The target was a polymerase beta nucleotidyltransferase domain-containing protein from Gammaproteobacteria.

Target sequence: MTTADSVSSLPANLLGPVRDVLASCPAVRRAVLFGSRALGTHRPNSDIDLCLDAPSLAFADYLKLAATLDELVAPYSLDLVLMHHIENPDFLAHIQRVGVTVYP

Starting minibinder sequence: MSRRERVVKRFKKKVKKISKKISYEEFFERMRSRLTDEERDALRLMYLLSQGVSDEKLAEIAEILLNLKMSPKTLLTAFDQFIDEIFEKLLEN

A model of the two together, with the target as the first chain:
């Protein structure tokens, strides 16, 4: 392992498939892992917390994406939040400070 | 208050507001004509969850969850993020 290349707290078998699903949705500009997996404090069964930069994503498209990702990451629990809907500035600042970009 | 309780409370407030502006029959017609099947299923599920669960409603919830292919937690997160947008579509004149 090179010193600069360790980037993801997603289970190794999920990163590629998750990125592929996100790439199929043009409205998604970026995805940022947050929560315990981004901090490195997660347990084996911790949630997968993703924040999407997708201001133009419609509800119907969100539901399809969420359903696909939820099934893909099972048995992990998915928390899929939209960056532009975050009203709490401390939460947004937290994601920006400690989040790990996993897509593109 | 839990995330579930907050989402249900917001949902009930939105339904009460729309019921003052349009008839029950027009509300269902707008749902049928203005929403995709997925959007209608999500709203039906939220309505059923807001009413509590009987055996008959549990069977309907199971069918909806199979169609949506997502966990209740994921669905509540989706609805919390989009509730204003969906009800704005229903309130358009």
């Amino acid at each position: 392992m090179t010193t600069a290349d360790s980037v993801s707290s997603l289970p190794a078998n999920l990163l590629g498939p998750v990125r592929d699903v996100l790439a199929s949705c043009p409205a998604v500009r970026r995805a940022v892992l947050f929560g315990s997996r981004a901090l490195g404090t997660h347990r084996p069964n911790s949630d997968i917390d993703l924040c999407l930069d997708a201001p133009s994503l419609a509800f119907a498209d969100y539901l399809k994406l969420a359903a696909t990702l939820d099934e893909l990451v099972a048995p992990y629990s998915l928390d899929l939040v939209l960056m532009h809907h975050i009203e709490n500035p401390d939460f947004l600042a937290h994601i920006q400070r400690v989040g790990v970009t996993v897509y593109p | 208050m839990s995330r579930r309780e907050r989402v249900v409370k917001r949902f009930k407030k939105k339904v009460k507001k729309i019921s003052k502006k349009i008839s029950y029959e027009e509300f269902f017609e707008r749902m049928r004509s203005r929403l995709t099947d997925e959007e209608r299923d999500a709203l039906r599920l939220m309505y059923l969850l807001s009413q509590g669960v009987s055996d008959e409603k549990l069977a309907e919830i199971a069918e909806i969850l199979l169609n949506l292919k997502m966990s209740p937690k994921t669905l509540l997160t989706a609805f919390d993020q989009f509730i204003d947008e969906i009800f704005e579509k229903l309130l358009e004149n």

All structures and effects on binding described here were inferred by computation, and none was measured.

## Step 1: A42L

The mutation A42L enlarged an alanine in helix 3 of the binder. The starting design could not be placed reliably on the target, so A42 had no known partners. Predicted binding was about the same, and the starting design remained the running best. The extra hydrophobic bulk did not settle the binder's position.

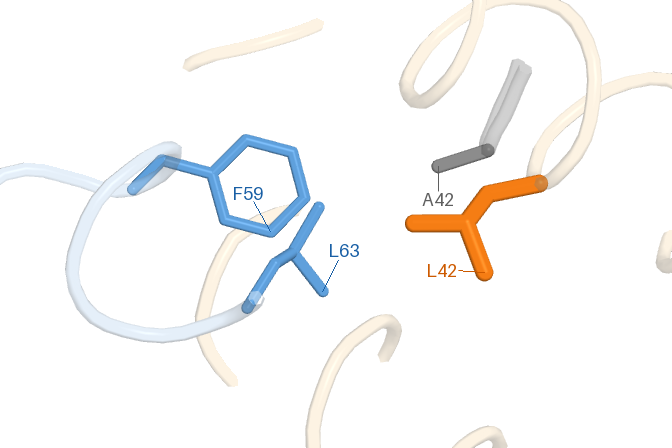
A42L near target F59 and L63, with the old side chain in gray, the new one in orange and target residues in blue. In every panel, a dashed line is a polar contact in that particular model; the description keeps to bonds found in a majority of the models.

## Step 2: A78M

In helix 5, A78M replaced a methyl group, whose contacts were also unknown, with a long, flexible side chain. The variant was predicted to bind worse and was dropped. Its placement remained uncertain, leaving no contacts to explain the loss.

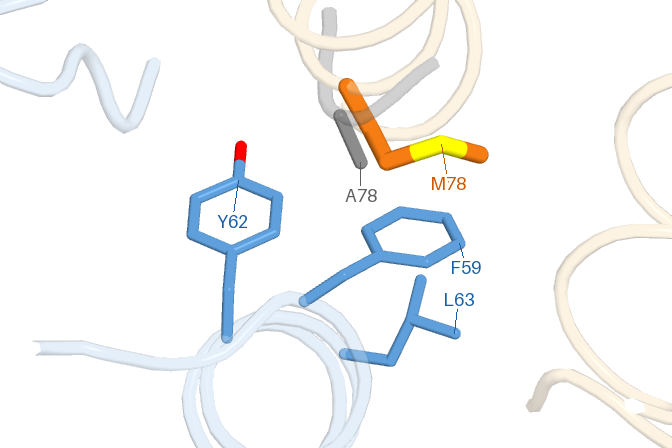
A78M beside target F59, Y62 and L63.

## Step 3: Q81W

Q81W exchanged a polar amide in helix 5, with no assignable partners, for a bulky indole. The predicted effect was negative, and glutamine stayed. With neither version docked convincingly, the cause could not be traced.

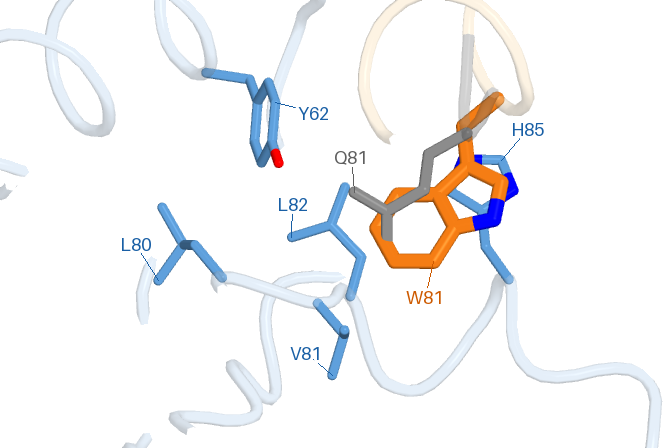
Q81W with target Y62, L80, V81, L82 and H85.

## Step 4: E38Y

E38Y put an aromatic ring in place of an acidic side chain in helix 3, again without a dependable picture of what the original touched. By the model, binding was about as likely as before. No definite binding mode emerged, and the running best was unchanged.

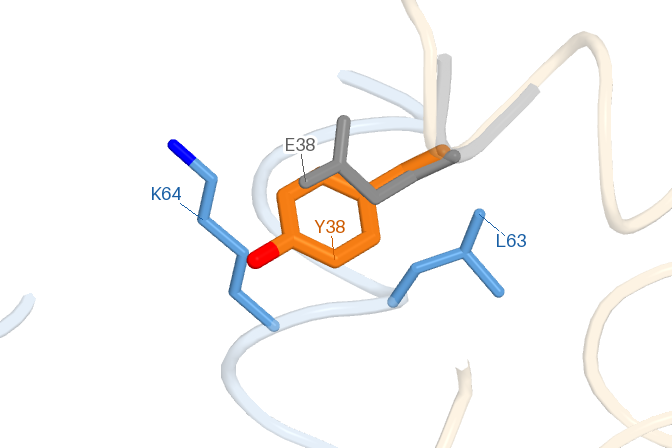
E38Y near target L63 and K64.

## Step 5: F82Y

F82Y added a hydroxyl to a helix 5 phenylalanine whose contacts were undefined. The mutation was predicted to strengthen binding greatly, and the variant became the running best.

The binder now had a well-defined position. Y82 formed a hydrogen bond to the backbone of target L57 and lay against target A58, F59, Y62 and L82. Tyrosine probably suited this site because its ring could cover a largely hydrophobic patch while its hydroxyl made a directional bond that fixed the orientation.

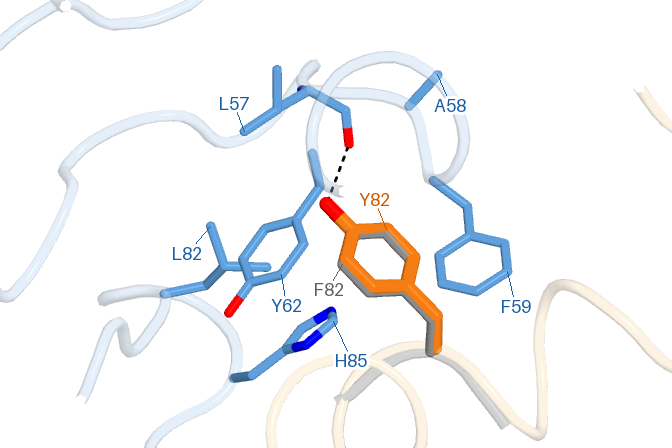
F82Y among target L57, A58, F59, Y62, L82 and H85.

## Step 6: K69I

K69I placed a branched hydrocarbon in the loop before helix 5, where the lysine had grazed target A67 and D70. The design was less likely to bind, by the model, and was set aside. I69 made only glancing contact with target A67 and E71. The mutation may have given up a useful positive charge near acidic residues while burying little in return.

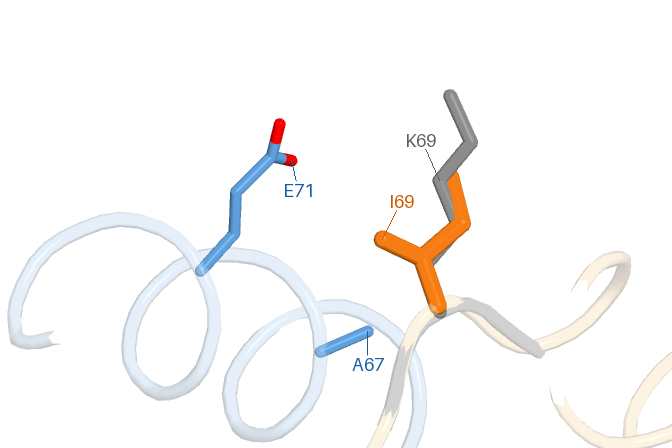
K69I next to target A67 and E71.

## Step 7: Q81D

Q81D shortened a helix 5 side chain and made it acidic. In the running best, Q81 hydrogen-bonded to target Y62 and to the backbone of target L80 and L82. It also rested against target V81, L82 and H85, and its own backbone bonded to H85.

The variant was predicted to bind far worse and was rejected. It no longer docked reliably. Aspartate has less reach than glutamine and lacks its amide hydrogen-bond donor, so it probably could not sustain this network.

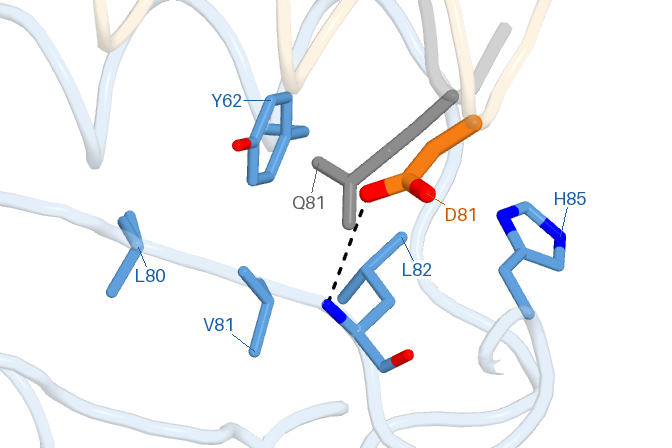
Q81D with target Y62, L80, V81, L82 and H85.

## Step 8: M70I

M70I introduced branching at a binder loop residue that lay against L63 and A67 on a target helix. The predicted effect was strongly negative, so methionine was retained. The isoleucine variant had no settled position on the target. Hydrophobicity alone was apparently insufficient, and the site may have needed methionine's length and flexibility.

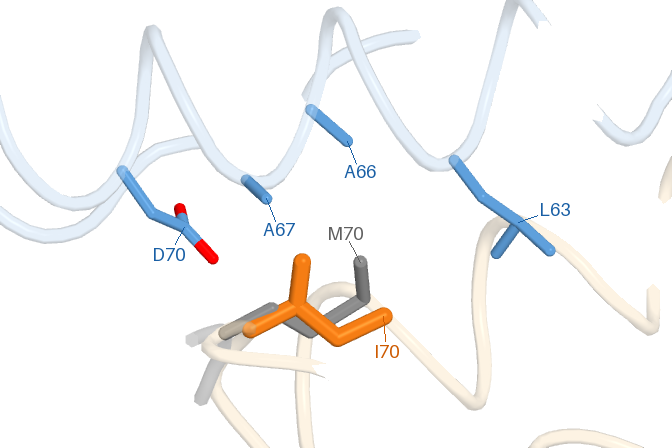
M70I facing target L63, A66, A67 and D70.

## Step 9: A78I

A78I enlarged the helix 5 alanine, which in the running best sat against target Y62. This was predicted to weaken binding sharply and was not kept. The binding mode again became uncertain. Together with A78M, the result suggested that the helix approached the target too closely here to admit a large side chain.

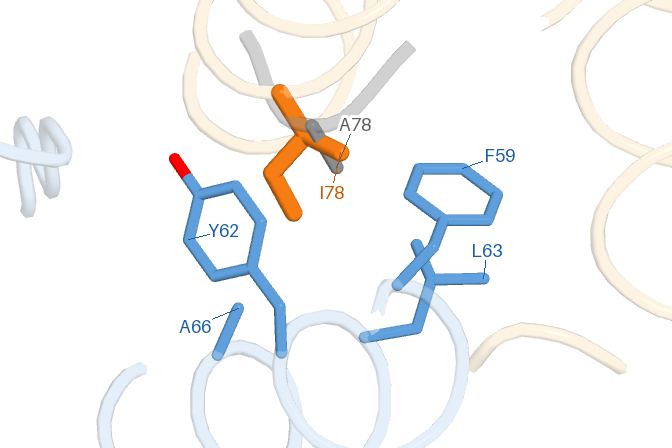
A78I beside target F59, Y62, L63 and A66.

## Step 10: R3Y

In helix 1, R3Y replaced an arginine that only brushed target D79. The variant was predicted to bind worse, and the running best stood. Y3 found no lasting partner on the target. Attraction between opposite charges can act without close packing, which may explain why a peripheral arginine mattered.

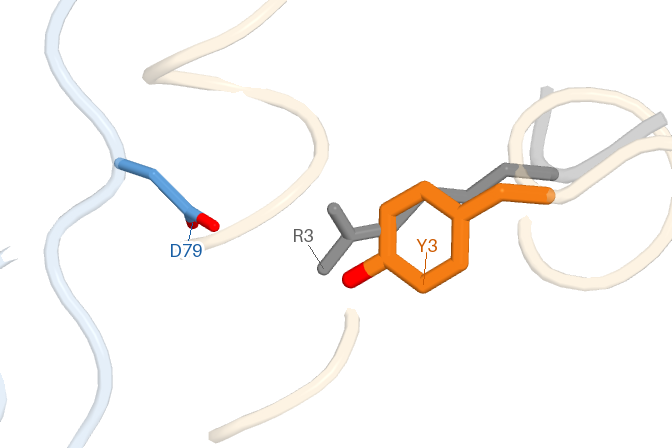
R3Y near target D79.

## Step 11: R10K

R10K exchanged one basic residue for another at a helix 1 position with no persistent target contact. The predicted effect was positive, and R10K joined F82Y in the running best.

K10 did not engage the target either, but contacts shifted elsewhere. Binder E38 came to rest on target F59 and L63, while binder T36 and E39 lost contact with target A60, including a hydrogen bond from E39 to its backbone. Helix 3 may have settled differently, although the contacts did not show how the lysine would cause this.

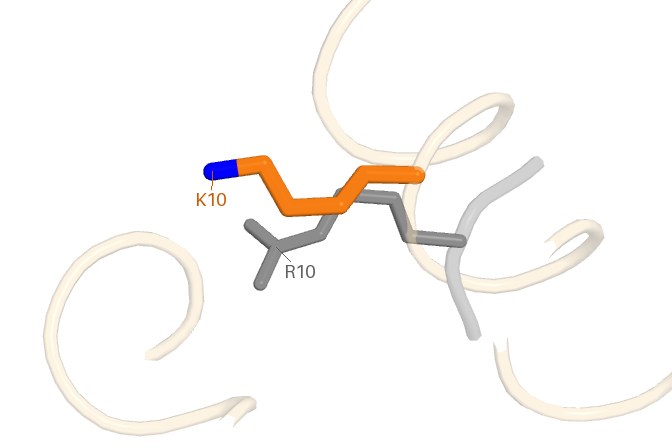
R10K, with no target residue close enough to be drawn.

## Step 12: A42G

A42G removed the helix 3 methyl group that pressed against target F59. By the model, the design became much more likely to bind, and the mutation was carried forward with R10K and F82Y.

G42 only skimmed F59, and binder Y82 stopped packing against target L57 while keeping its hydrogen bond. However, binder L66 now reached target L63, and binder L68 met target L63 and K64. Glycine usually costs helix stability, but here it may have made room for F59 and let the neighbouring surfaces close together. Leucine at this position had brought no gain, though it was tried before the binder had a defined placement.

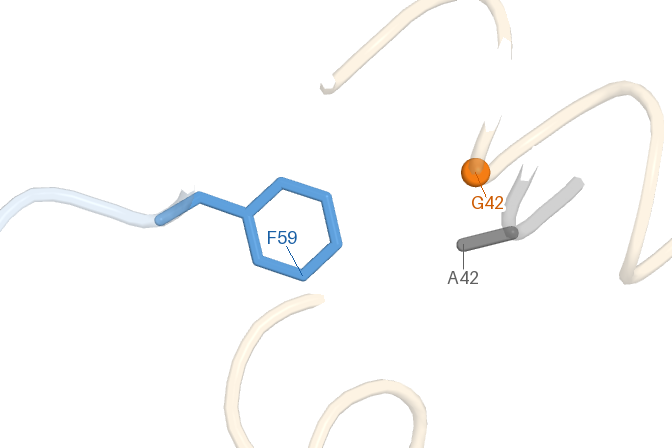
A42G opposite target F59.

## Step 13: Y82F

Y82F removed the hydroxyl from the helix 5 tyrosine, which bonded to the backbone of target L57 and contacted target A58, F59, Y62 and L82. The variant was predicted to bind much worse, and tyrosine stayed.

F82 kept those packing partners and added target H85, but the hydrogen bond was gone, as were the contacts that binder L66 and L68 had just gained. In agreement with step 5, the hydroxyl appeared to provide an anchor that the ring alone could not.

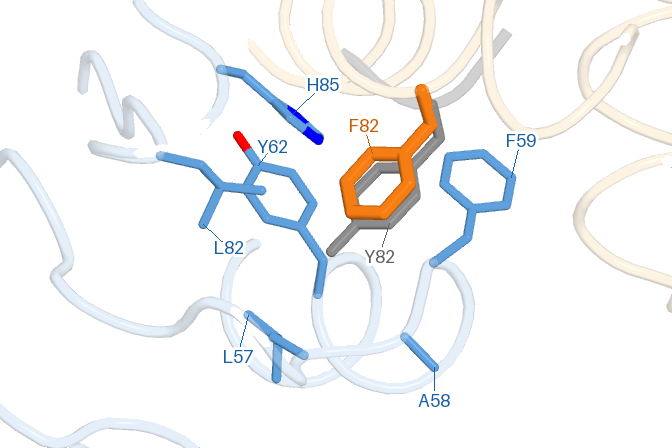
Y82F among target L57, A58, F59, Y62, L82 and H85.

## Step 14: E39M

E39M substituted a nonpolar chain for a helix 3 glutamate that leaned on target F59. The mutation was predicted to weaken binding greatly and was discarded.

M39 still touched F59, and binder Y82 regained its packing against target L57, but binder L66 and L68 lost the contacts made in step 12. This reversal suggested that methionine undid the fit that G42 had allowed.

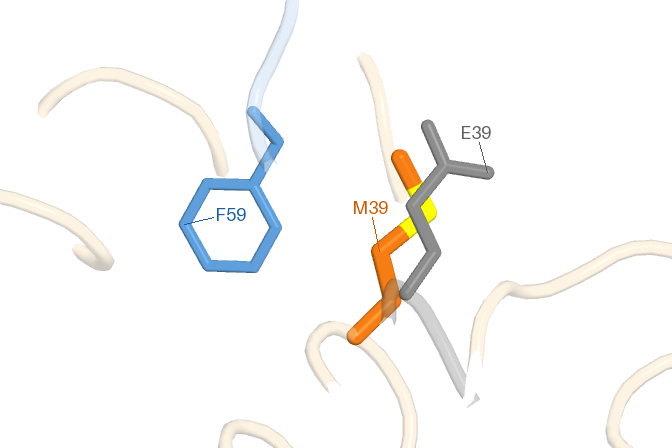
E39M alongside target F59.

## Step 15: M70K

M70K put a flexible, charged side chain in place of the loop methionine lying on target L63 and A67. The design was far less likely to bind, by the model, and was not adopted.

K70 reached the same residues, yet binder K73 lost its hydrogen bond to target S77, and binder I86 parted from target F59. A charge was probably costly on this nonpolar patch. Taken with M70I, this pointed to a need for both an unbranched shape and hydrophobic character.

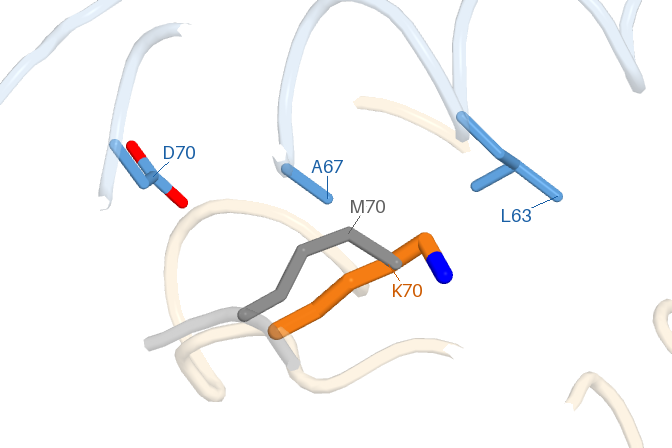
M70K facing target L63, A67 and D70.

## Step 16: K73Q

K73Q neutralized a helix 5 lysine that formed a salt bridge with target D47, hydrogen-bonded to target S77 and lay along target D79. The predicted effect was large and negative, so lysine was kept.

Q73 held no stable contact with the target, while binder Y82 again packed against target L57. Glutamine presumably lacked both the charge and the reach to engage this acidic region.

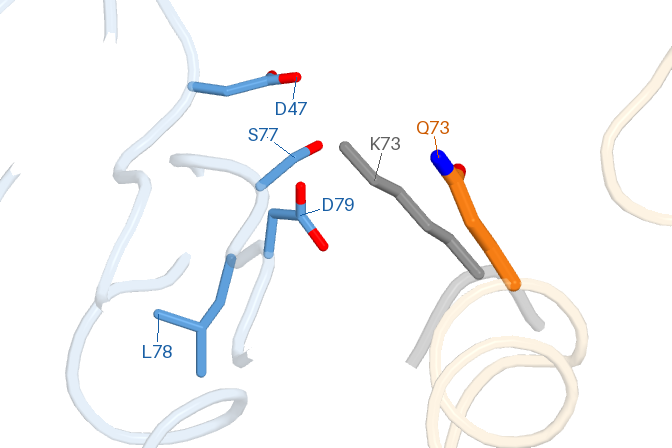
K73Q near target D47, S77, L78 and D79.

## Step 17: Q81W

Q81W was tried again, now in a design where the helix 5 glutamine bonded to target Y62 and the backbone of target L80 and L82. The variant was predicted to bind far worse, leaving the running best in place.

W81 packed against target Y62, V81, L82 and H85, and the hydrogen bonds to target L80 and H85 survived. Those to Y62 and L82 did not. An indole NH can donate a hydrogen bond, whereas an amide both donates and accepts, and the larger ring apparently could not make up the difference.

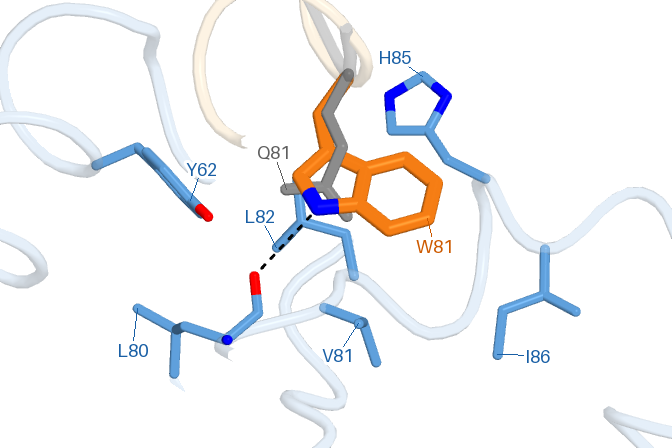
Q81W with target Y62, L80, V81, L82, H85 and I86.

## What the predictions favored

The best design overall was R10K/A42G/F82Y. It was predicted to bind far better than the starting design, through an interface modelled with confidence.

Final sequence: MSRRERVVKKFKKKVKKISKKISYEEFFERMRSRLTDEERDGLRLMYLLSQGVSDEKLAEIAEILLNLKMSPKTLLTAFDQYIDEIFEKLLEN

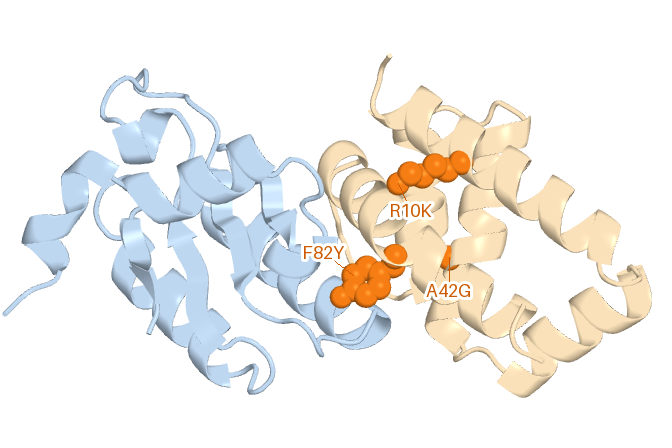
The whole final complex, with the target in pale blue, the binder in pale orange and the side chains that differ from the start as orange spheres.

Binder helix 5 carried much of the interface. The predictions favored tyrosine at 82, to cover the patch around target F59 and Y62 while bonding to the L57 backbone, and glutamine at 81, to bond to target Y62 and the strand from L80 to L82. They also favored a small alanine at 78 and a lysine at 73 facing target D47 and D79. Binder S71 and T74 hydrogen-bonded to target D70, and binder F79 and I86 rested on target F59, although these positions were never varied.

Beyond that helix, the model preferred glycine at 42 and glutamate at 39 beside target F59, with methionine at 70 joining binder L66 and L68 around target L63. In helix 1, it preferred arginine to tyrosine at 3 and, for unclear reasons, lysine to arginine at 10.

The predictions argued against bulk at binder position 78, branching or charge at 70, and removal of the charges at 39, 69 or 73. They also argued against giving up the amide at 81 or the hydroxyl at 82, where added packing did not compensate for lost hydrogen bonds.